User: What is the target, and where does the binder sit on it?

Reply: It is a DUF4468 domain-containing protein from Flavobacteriaceae. The site spans short helices and loops, mixing hydrophobic and positively charged side chains. All structures and binding effects here are computed estimates that only experiments could confirm.

User: Here is the target: MNKIFILFSLVSVLTFGQENYNFQIVNNQLEWQYVYETEMTKSEIEGLLKSNGIFKNLSINENLITGNIENISADYKGAGKTLMGTSFYVLNSTINGFFMFEFKDGKYRISLNGINLRTTNESSYGVISIASANAINPLSAYVIKNSKLRNVFLSNGDAKIYNHTFYTLFDFSKYQIKTTDW

And the starting 69-residue minibinder: DDDDFEEAFEAFVRFLKAAEKNGFNAQEAMEIILDLMEEKVDQGEPINPEEVLIEAIEEVERRARERRQ

Co-folded model of the target and the binder:
Amino acid sequence: MNKIFILFSLVSVLTFGQENYNFQIVNNQLEWQYVYETEMTKSEIEGLLKSNGIFKNLSINENLITGNIENISADYKGAGKTLMGTSFYVLNSTINGFFMFEFKDGKYRISLNGINLRTTNESSYGVISIASANAINPLSAYVIKNSKLRNVFLSNGDAKIYNHTFYTLFDFSKYQIKTTDW
Amino acid sequence: DDDDFEEAFEAFVRFLKAAEKNGFNAQEAMEIILDLMEEKVDQGEPINPEEVLIEAIEEVERRARERRQ
Repeated sequence: MNKIFILFSLVSVLTFGQENYNFQIVNNQLEWQYVYETEMTKSEIEGLLKSNGIFKNLSINENLITGNIENISADYKGAGKTLMGTSFYVLNSTINGFFMFEFKDGKYRISLNGINLRTTNESSYGVISIASANAINPLSAYVIKNSKLRNVFLSNGDAKIYNHTFYTLFDFSKYQIKTTDW
Repeated sequence: DDDDFEEAFEAFVRFLKAAEKNGFNAQEAMEIILDLMEEKVDQGEPINPEEVLIEAIEEVERRARERRQ
């Protein structure tokens, strides 16, 4: 057995197990950021953003689109999680945020900032009196401690849920309509 | 699974009432739970929801006593 092969395998396993789910801290603020490769033009993406009521307050410049998302539900089922395995602050809220699209040849970068949670009256079990309906708390209040991402957030499935929710929301490849030769 | 859920839910309600009684808002209450869960994650221990919630009730009461001093 080659000792070098075993060492590379161990390093690969350790590297794969260290994930921030595209979250980072910039100037003590929480940010979700991802780069999509795409064949779509900025104009095509602009059209999708304008046609979808989820994306609000659009501001469009040559290489930049900004706006807001509002009232997004975290997709814990799509992330492979159960109700019981999902934190209450994830379940009992909707998501608001400020997004920025930056465009380069063949790709766009999405940055989501100002991520806030609006408490809902609905929980799966209809019992929460301590949390006021429509209370707004920043996601950072639950996931940042001592200027670092909480290990529990990264390991308990909550980060995975938000990453899936945001990734799916901004992945426009599923809307691409290709024109074949005519 | 249903019996375990009911026990955890009852403990959660007790925790929320203890937090409210001691003047913690929802965010502060949740931070206490997250701190306790993070300790178990850092130690590599499994998380028992009822145990964490009972510990959270004690922590709420301890922090409230410290505030009064």

Do the binder substitutions F9Y in helix 1 and E31K and E38L in helix 2 favour binding?

Reply: They strongly disfavour it in the prediction, leaving no reliable pose. Originally, Phe9 touches target Tyr125, Glu31 grazes target Arg150, and Glu38 forms a salt bridge with that arginine. Removing acids beside a positive charge may be costly, but no substitution is isolated.

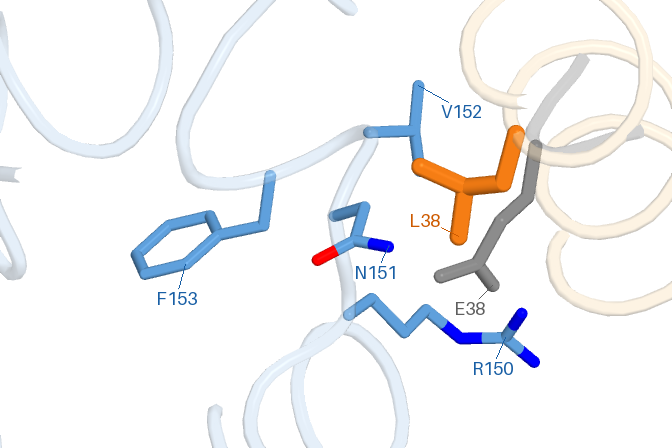
E38L overlaid on the earlier pose near Arg150, Asn151 and Val152, with the old side chain gray, the new one orange and target residues blue. Throughout, dashed lines are the polar contacts of just the one model drawn; some don't hold up in repeat predictions, and the text doesn't count them.

User: Do D35Y and E38F, in helix 2, improve recognition?

Reply: No, predicted recognition worsens sharply, with no dependable pose. Asp35 normally pairs with target Lys145 and Arg150, and aromatic rings can replace neither its charge nor Glu38's.

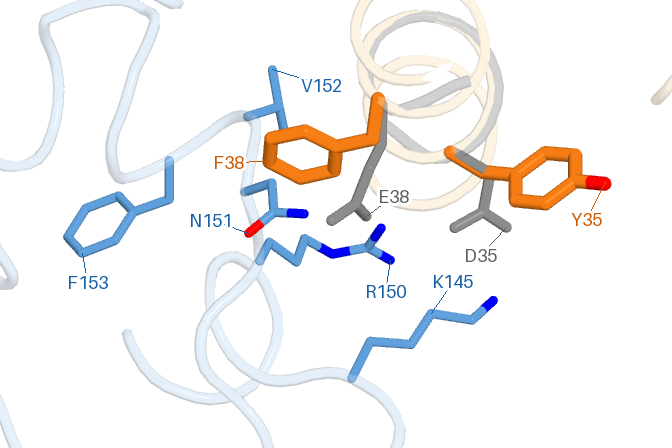
D35Y and E38F overlaid on the earlier pose near target Lys145 and Arg150.

User: Is F5R with V13Y, in helix 1, worth pursuing?

Reply: Yes, it is predicted to bind better and becomes the incumbent. The pose shifts: position 5 moves from target Met84 to Leu83, and Tyr13 lies against target Tyr125, where valine only brushed Val127. Binder Phe9 also gains target Phe88. The larger ring may fill the interface better, though either substitution could be responsible.

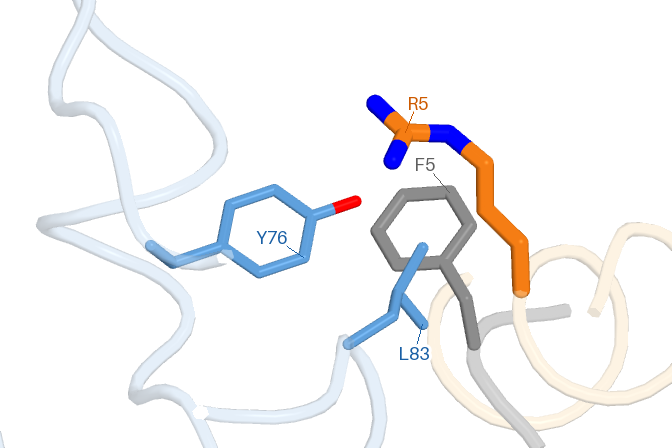
F5R near target Tyr76 and Leu83, with the old binder overlaid on the new pose.

User: Would L34G, E38D and V41S, all in helix 2, hurt the grip?

Reply: Yes, modelled binding weakens greatly and the pose becomes uncertain. In the incumbent, Leu34 covers target Tyr142, Glu38 pairs with Arg150, and Val41 meets Asn151 and Val152. Smaller side chains may sacrifice packing, and glycine can destabilise helices.

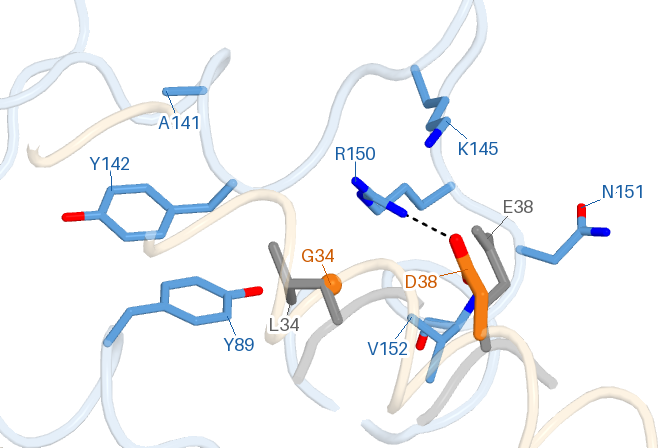
L34G and E38D near target Tyr142, Arg150 and Val152.

User: Do L16E in helix 1 and E31R and L34F in helix 2 weaken or strengthen binding?

Reply: They weaken predicted binding severely, and no convincing pose emerges. Leu16 normally contacts target Ile128, Glu31 pairs with Arg150, and Leu34 meets Tyr142. Charge repulsion or crowding could contribute.

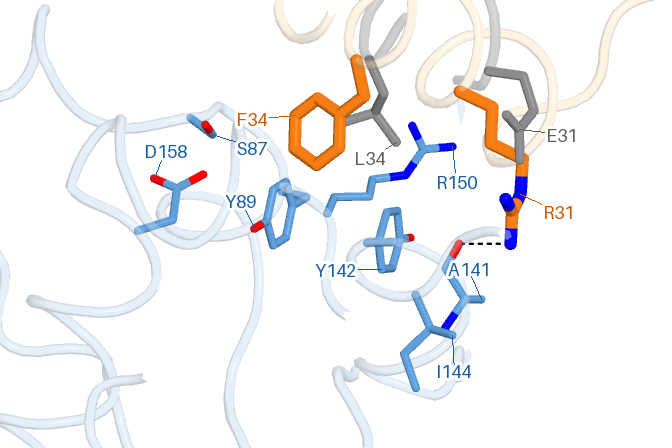
E31R and L34F near target Tyr142 and Arg150.

User: Would F24L, in a loop, with D35N outcompete the incumbent?

Reply: No, it is predicted to lose. Leu24 grazes target Ile130, where phenylalanine had no lasting contact. Asn35 turns the salt bridges to target Lys145 and Arg150 into hydrogen bonds, suggesting that charge matters, though F24L may share the cost.

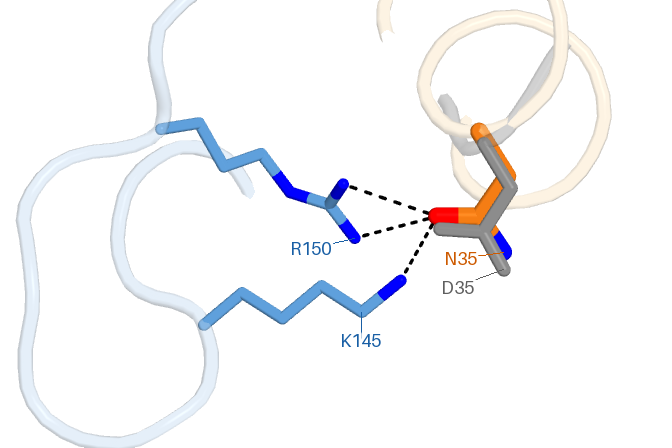
D35N beside target Lys145 and Arg150.

User: Does E20M, in helix 1, favour binding or disfavour it?

Reply: Neither, the prediction suggests, so the incumbent stays. Methionine drops Glu20's contact with target Ile128, as does binder Leu16, apparently at little cost.

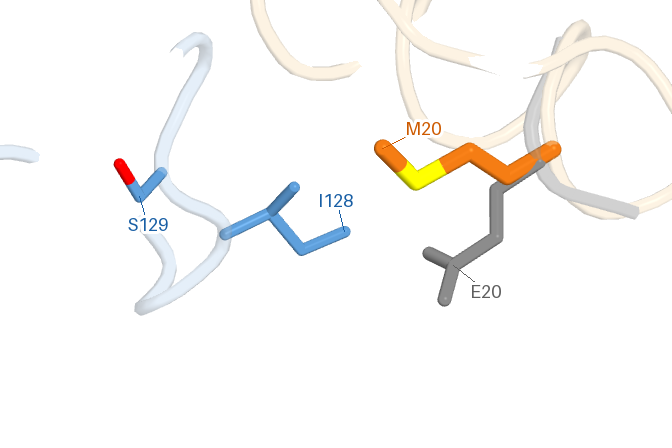
E20M near target Ile128 and Ser129, with the old binder overlaid on the new pose.

User: Does E38Y improve recognition?

Reply: No, computed recognition is far worse, without a trustworthy pose. Glu38 pairs with target Arg150 and hydrogen-bonds to the backbone of Asn151 and Val152. A bulky, neutral ring probably cannot serve both roles.

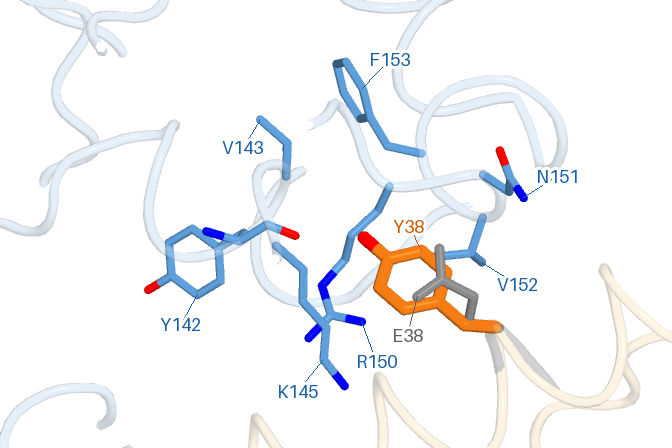
E38Y overlaid on the earlier pose near target Arg150, Asn151 and Val152.

User: Is E38D alone worth pursuing?

Reply: Yes, it is expected to bind better and is carried forward. Aspartate keeps the same salt bridge and backbone bonds, while binder Arg5 gains a salt bridge to target Glu122 and binder Lys17 reaches Ile128. The shorter acid may seat the binder better. This also points to L34G or V41S in the earlier triple substitution.

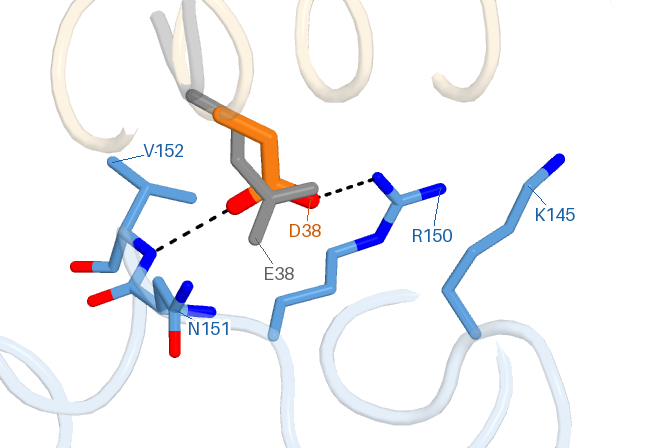
E38D beside target Arg150, Asn151 and Val152.

User: Would F12R, in helix 1, hurt the grip?

Reply: Yes, predicted binding falls steeply. Arginine still touches target Phe88 and adds backbone hydrogen bonds to Met84 and Thr86, but binder Arg5, Tyr13 and Lys17 lose contacts. Those bonds probably cannot repay placing a charge where two aromatic rings met.

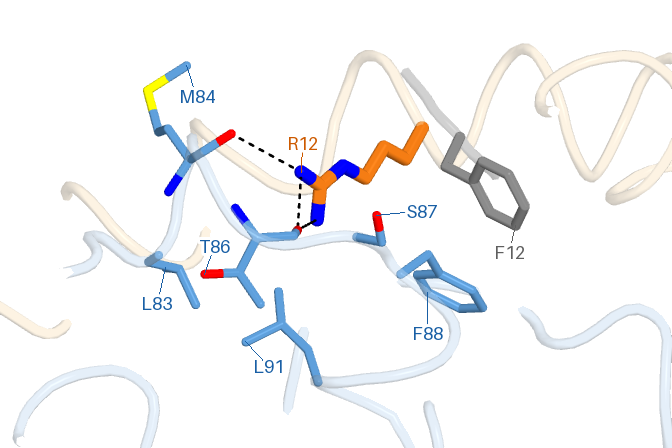
F12R near target Met84, Thr86 and Phe88.

User: Do M30W and V41H, in helix 2, weaken or strengthen binding?

Reply: They weaken it greatly in the model. Trp30 adds target Phe88 and Tyr89 to methionine's Tyr142 contact, while His41 loses target Val152. The pose shifts and helix 1 loses contacts, so the added bulk may displace the binder.

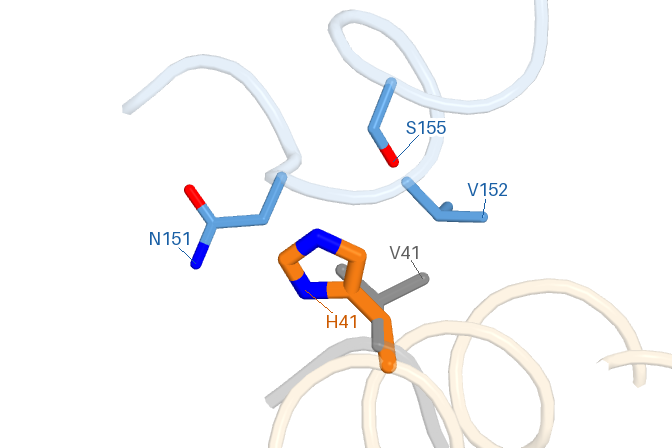
V41H near target Asn151, Val152 and Ser155.

User: Would E20L with V41S outcompete the incumbent?

Reply: No, it is predicted to lose badly. In this incumbent, Glu20 hydrogen-bonds to target Ser129, which leucine cannot do; it touches Val127 instead. Ser41 trades packing against target Asn151 for a hydrogen bond to Ser155. Either change could be costly.

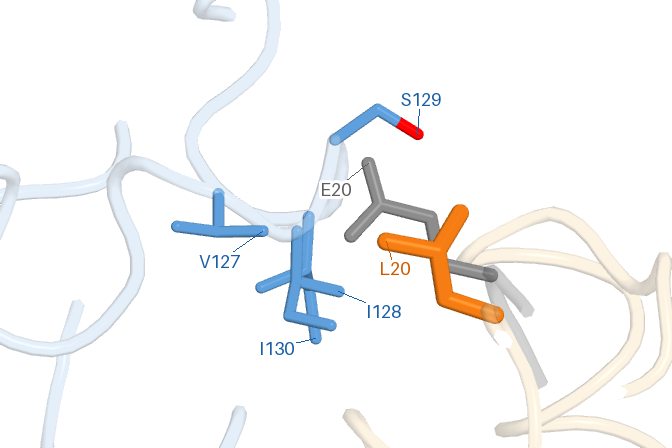
E20L near target Val127, Ser129 and Ile130.

User: Do M30R, the loop substitution I47V, and P49Q in helix 3 favour binding?

Reply: They favour it in the prediction, giving a new incumbent. Arg30 keeps target Tyr142 and adds Ala141, while Val47 meets Asn156, where isoleucine skimmed Val152. Proline had no stable contact, but Gln49 hydrogen-bonds to the target backbone at Met84, Thr86 and Phe88. That is an appealing explanation, although credit cannot be divided.

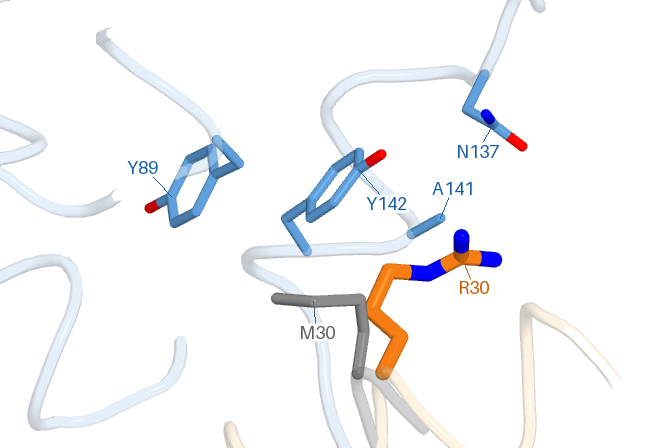
M30R near target Ala141 and Tyr142.

User: Does M37Q, in helix 2, improve recognition?

Reply: No, modelled recognition worsens. Both side chains touch target Val152, but a polar amide probably suits that hydrophobic partner less. Binder Gln49 also loses its bond to Thr86.

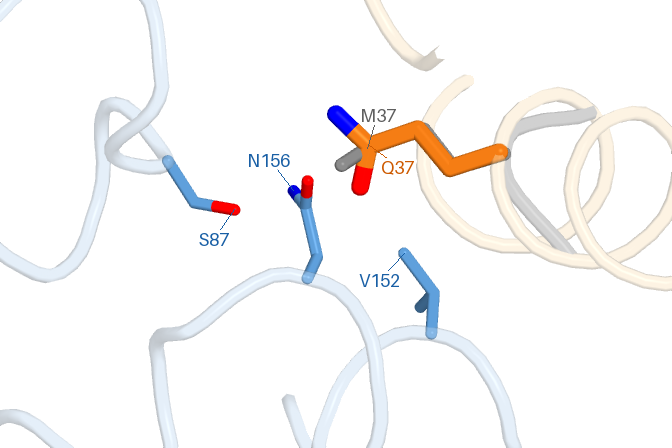
M37Q near target Ser87, Val152 and Asn156.

User: Is F9M worth pursuing?

Reply: Not for binding, which is predicted to be about unchanged. Methionine retains target Phe88 and Leu91 and adds Asn92, so hydrophobic packing seems sufficient without a ring. The incumbent keeps Phe9.

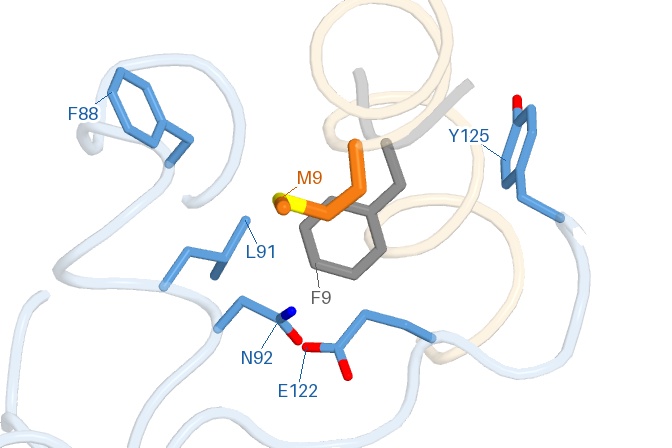
F9M near target Phe88, Leu91 and Asn92.

User: Would E31D hurt the grip?

Reply: No, computed binding holds roughly steady, and Glu31 stays. Aspartate keeps the salt bridge to target Arg150 but loses the one to Lys145, which appears dispensable from this position.

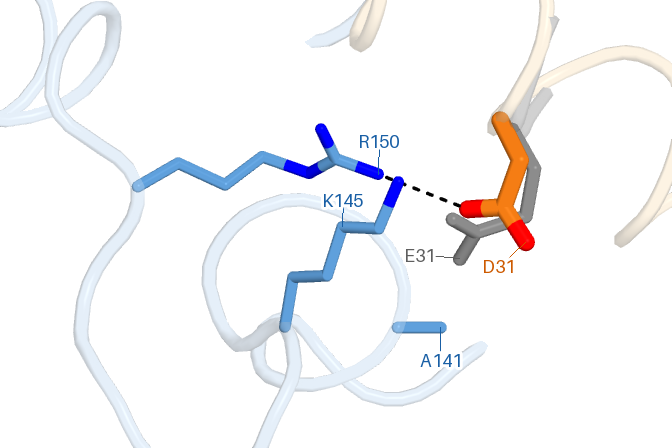
E31D near target Lys145 and Arg150.

User: Does E20F weaken or strengthen binding?

Reply: It weakens predicted binding. Phenylalanine makes no lasting contact, giving up Glu20's hydrogen bonds to target Ser129 and its packing along that loop. Methionine may have been tolerated because the earlier incumbent lacked those bonds.

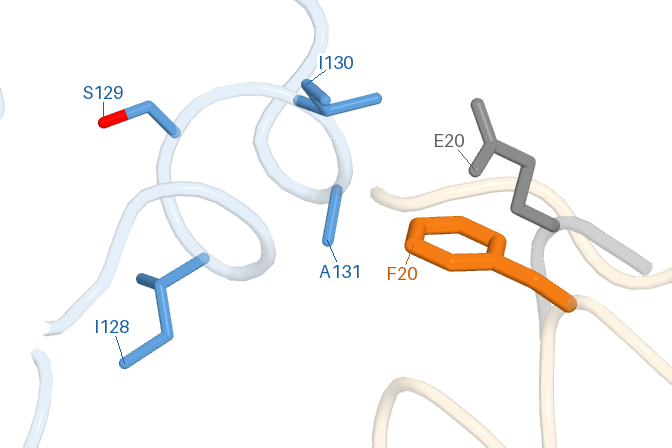
E20F near target Ile128, Ser129 and Ile130.

User: Would L16E with Q49M outcompete the incumbent?

Reply: No, it is expected to lose. Glu16 still touches target Ile128, but puts a charge against a hydrophobic side chain. Met49 meets target Phe88 without glutamine's backbone bonds. Either could explain the decline.

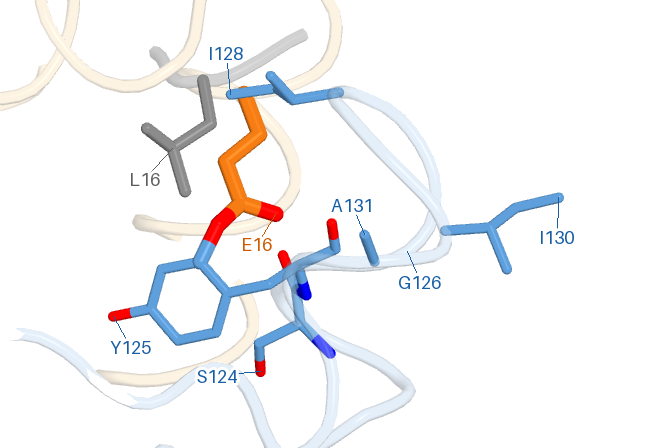
L16E near target Tyr125, Ile128 and Ile130.

User: Which candidate is best overall?

Reply: The one carrying F5R, V13Y, M30R, E38D, I47V and P49Q, predicted to bind far better than the start, with a confidently modelled interface.

Its sequence is: DDDDREEAFEAFYRFLKAAEKNGFNAQEAREIILDLMDEKVDQGEPVNQEEVLIEAIEEVERRARERRQ

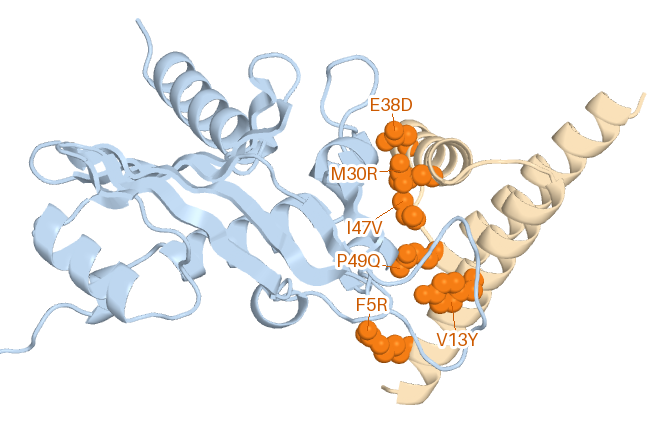
The final complex, with the target pale blue, the binder pale orange and side chains that differ from the start as orange spheres.

User: What does this target want from a binder?

Reply: The predictions favour acids at binder positions 31, 35 and 38, facing target Lys145 and Arg150. Aspartate is preferred at 38, while either acid serves at 31. They also favour hydrophobic packing: Phe12 and phenylalanine or methionine at 9 against target Phe88, and Met37 against Val152. Leu16, Leu34 and Val41 look worth retaining, though they change only in combinations.

Glu20 and Gln49 supply hydrogen bonds to the target's backbone. Gln49, like Arg5, Tyr13, Arg30 and Val47, is supported only as part of a group. The predictions argue against aromatic rings at 20 or 38, arginine at 12, glutamine at 37, and combinations that strip negative charge from helix 2.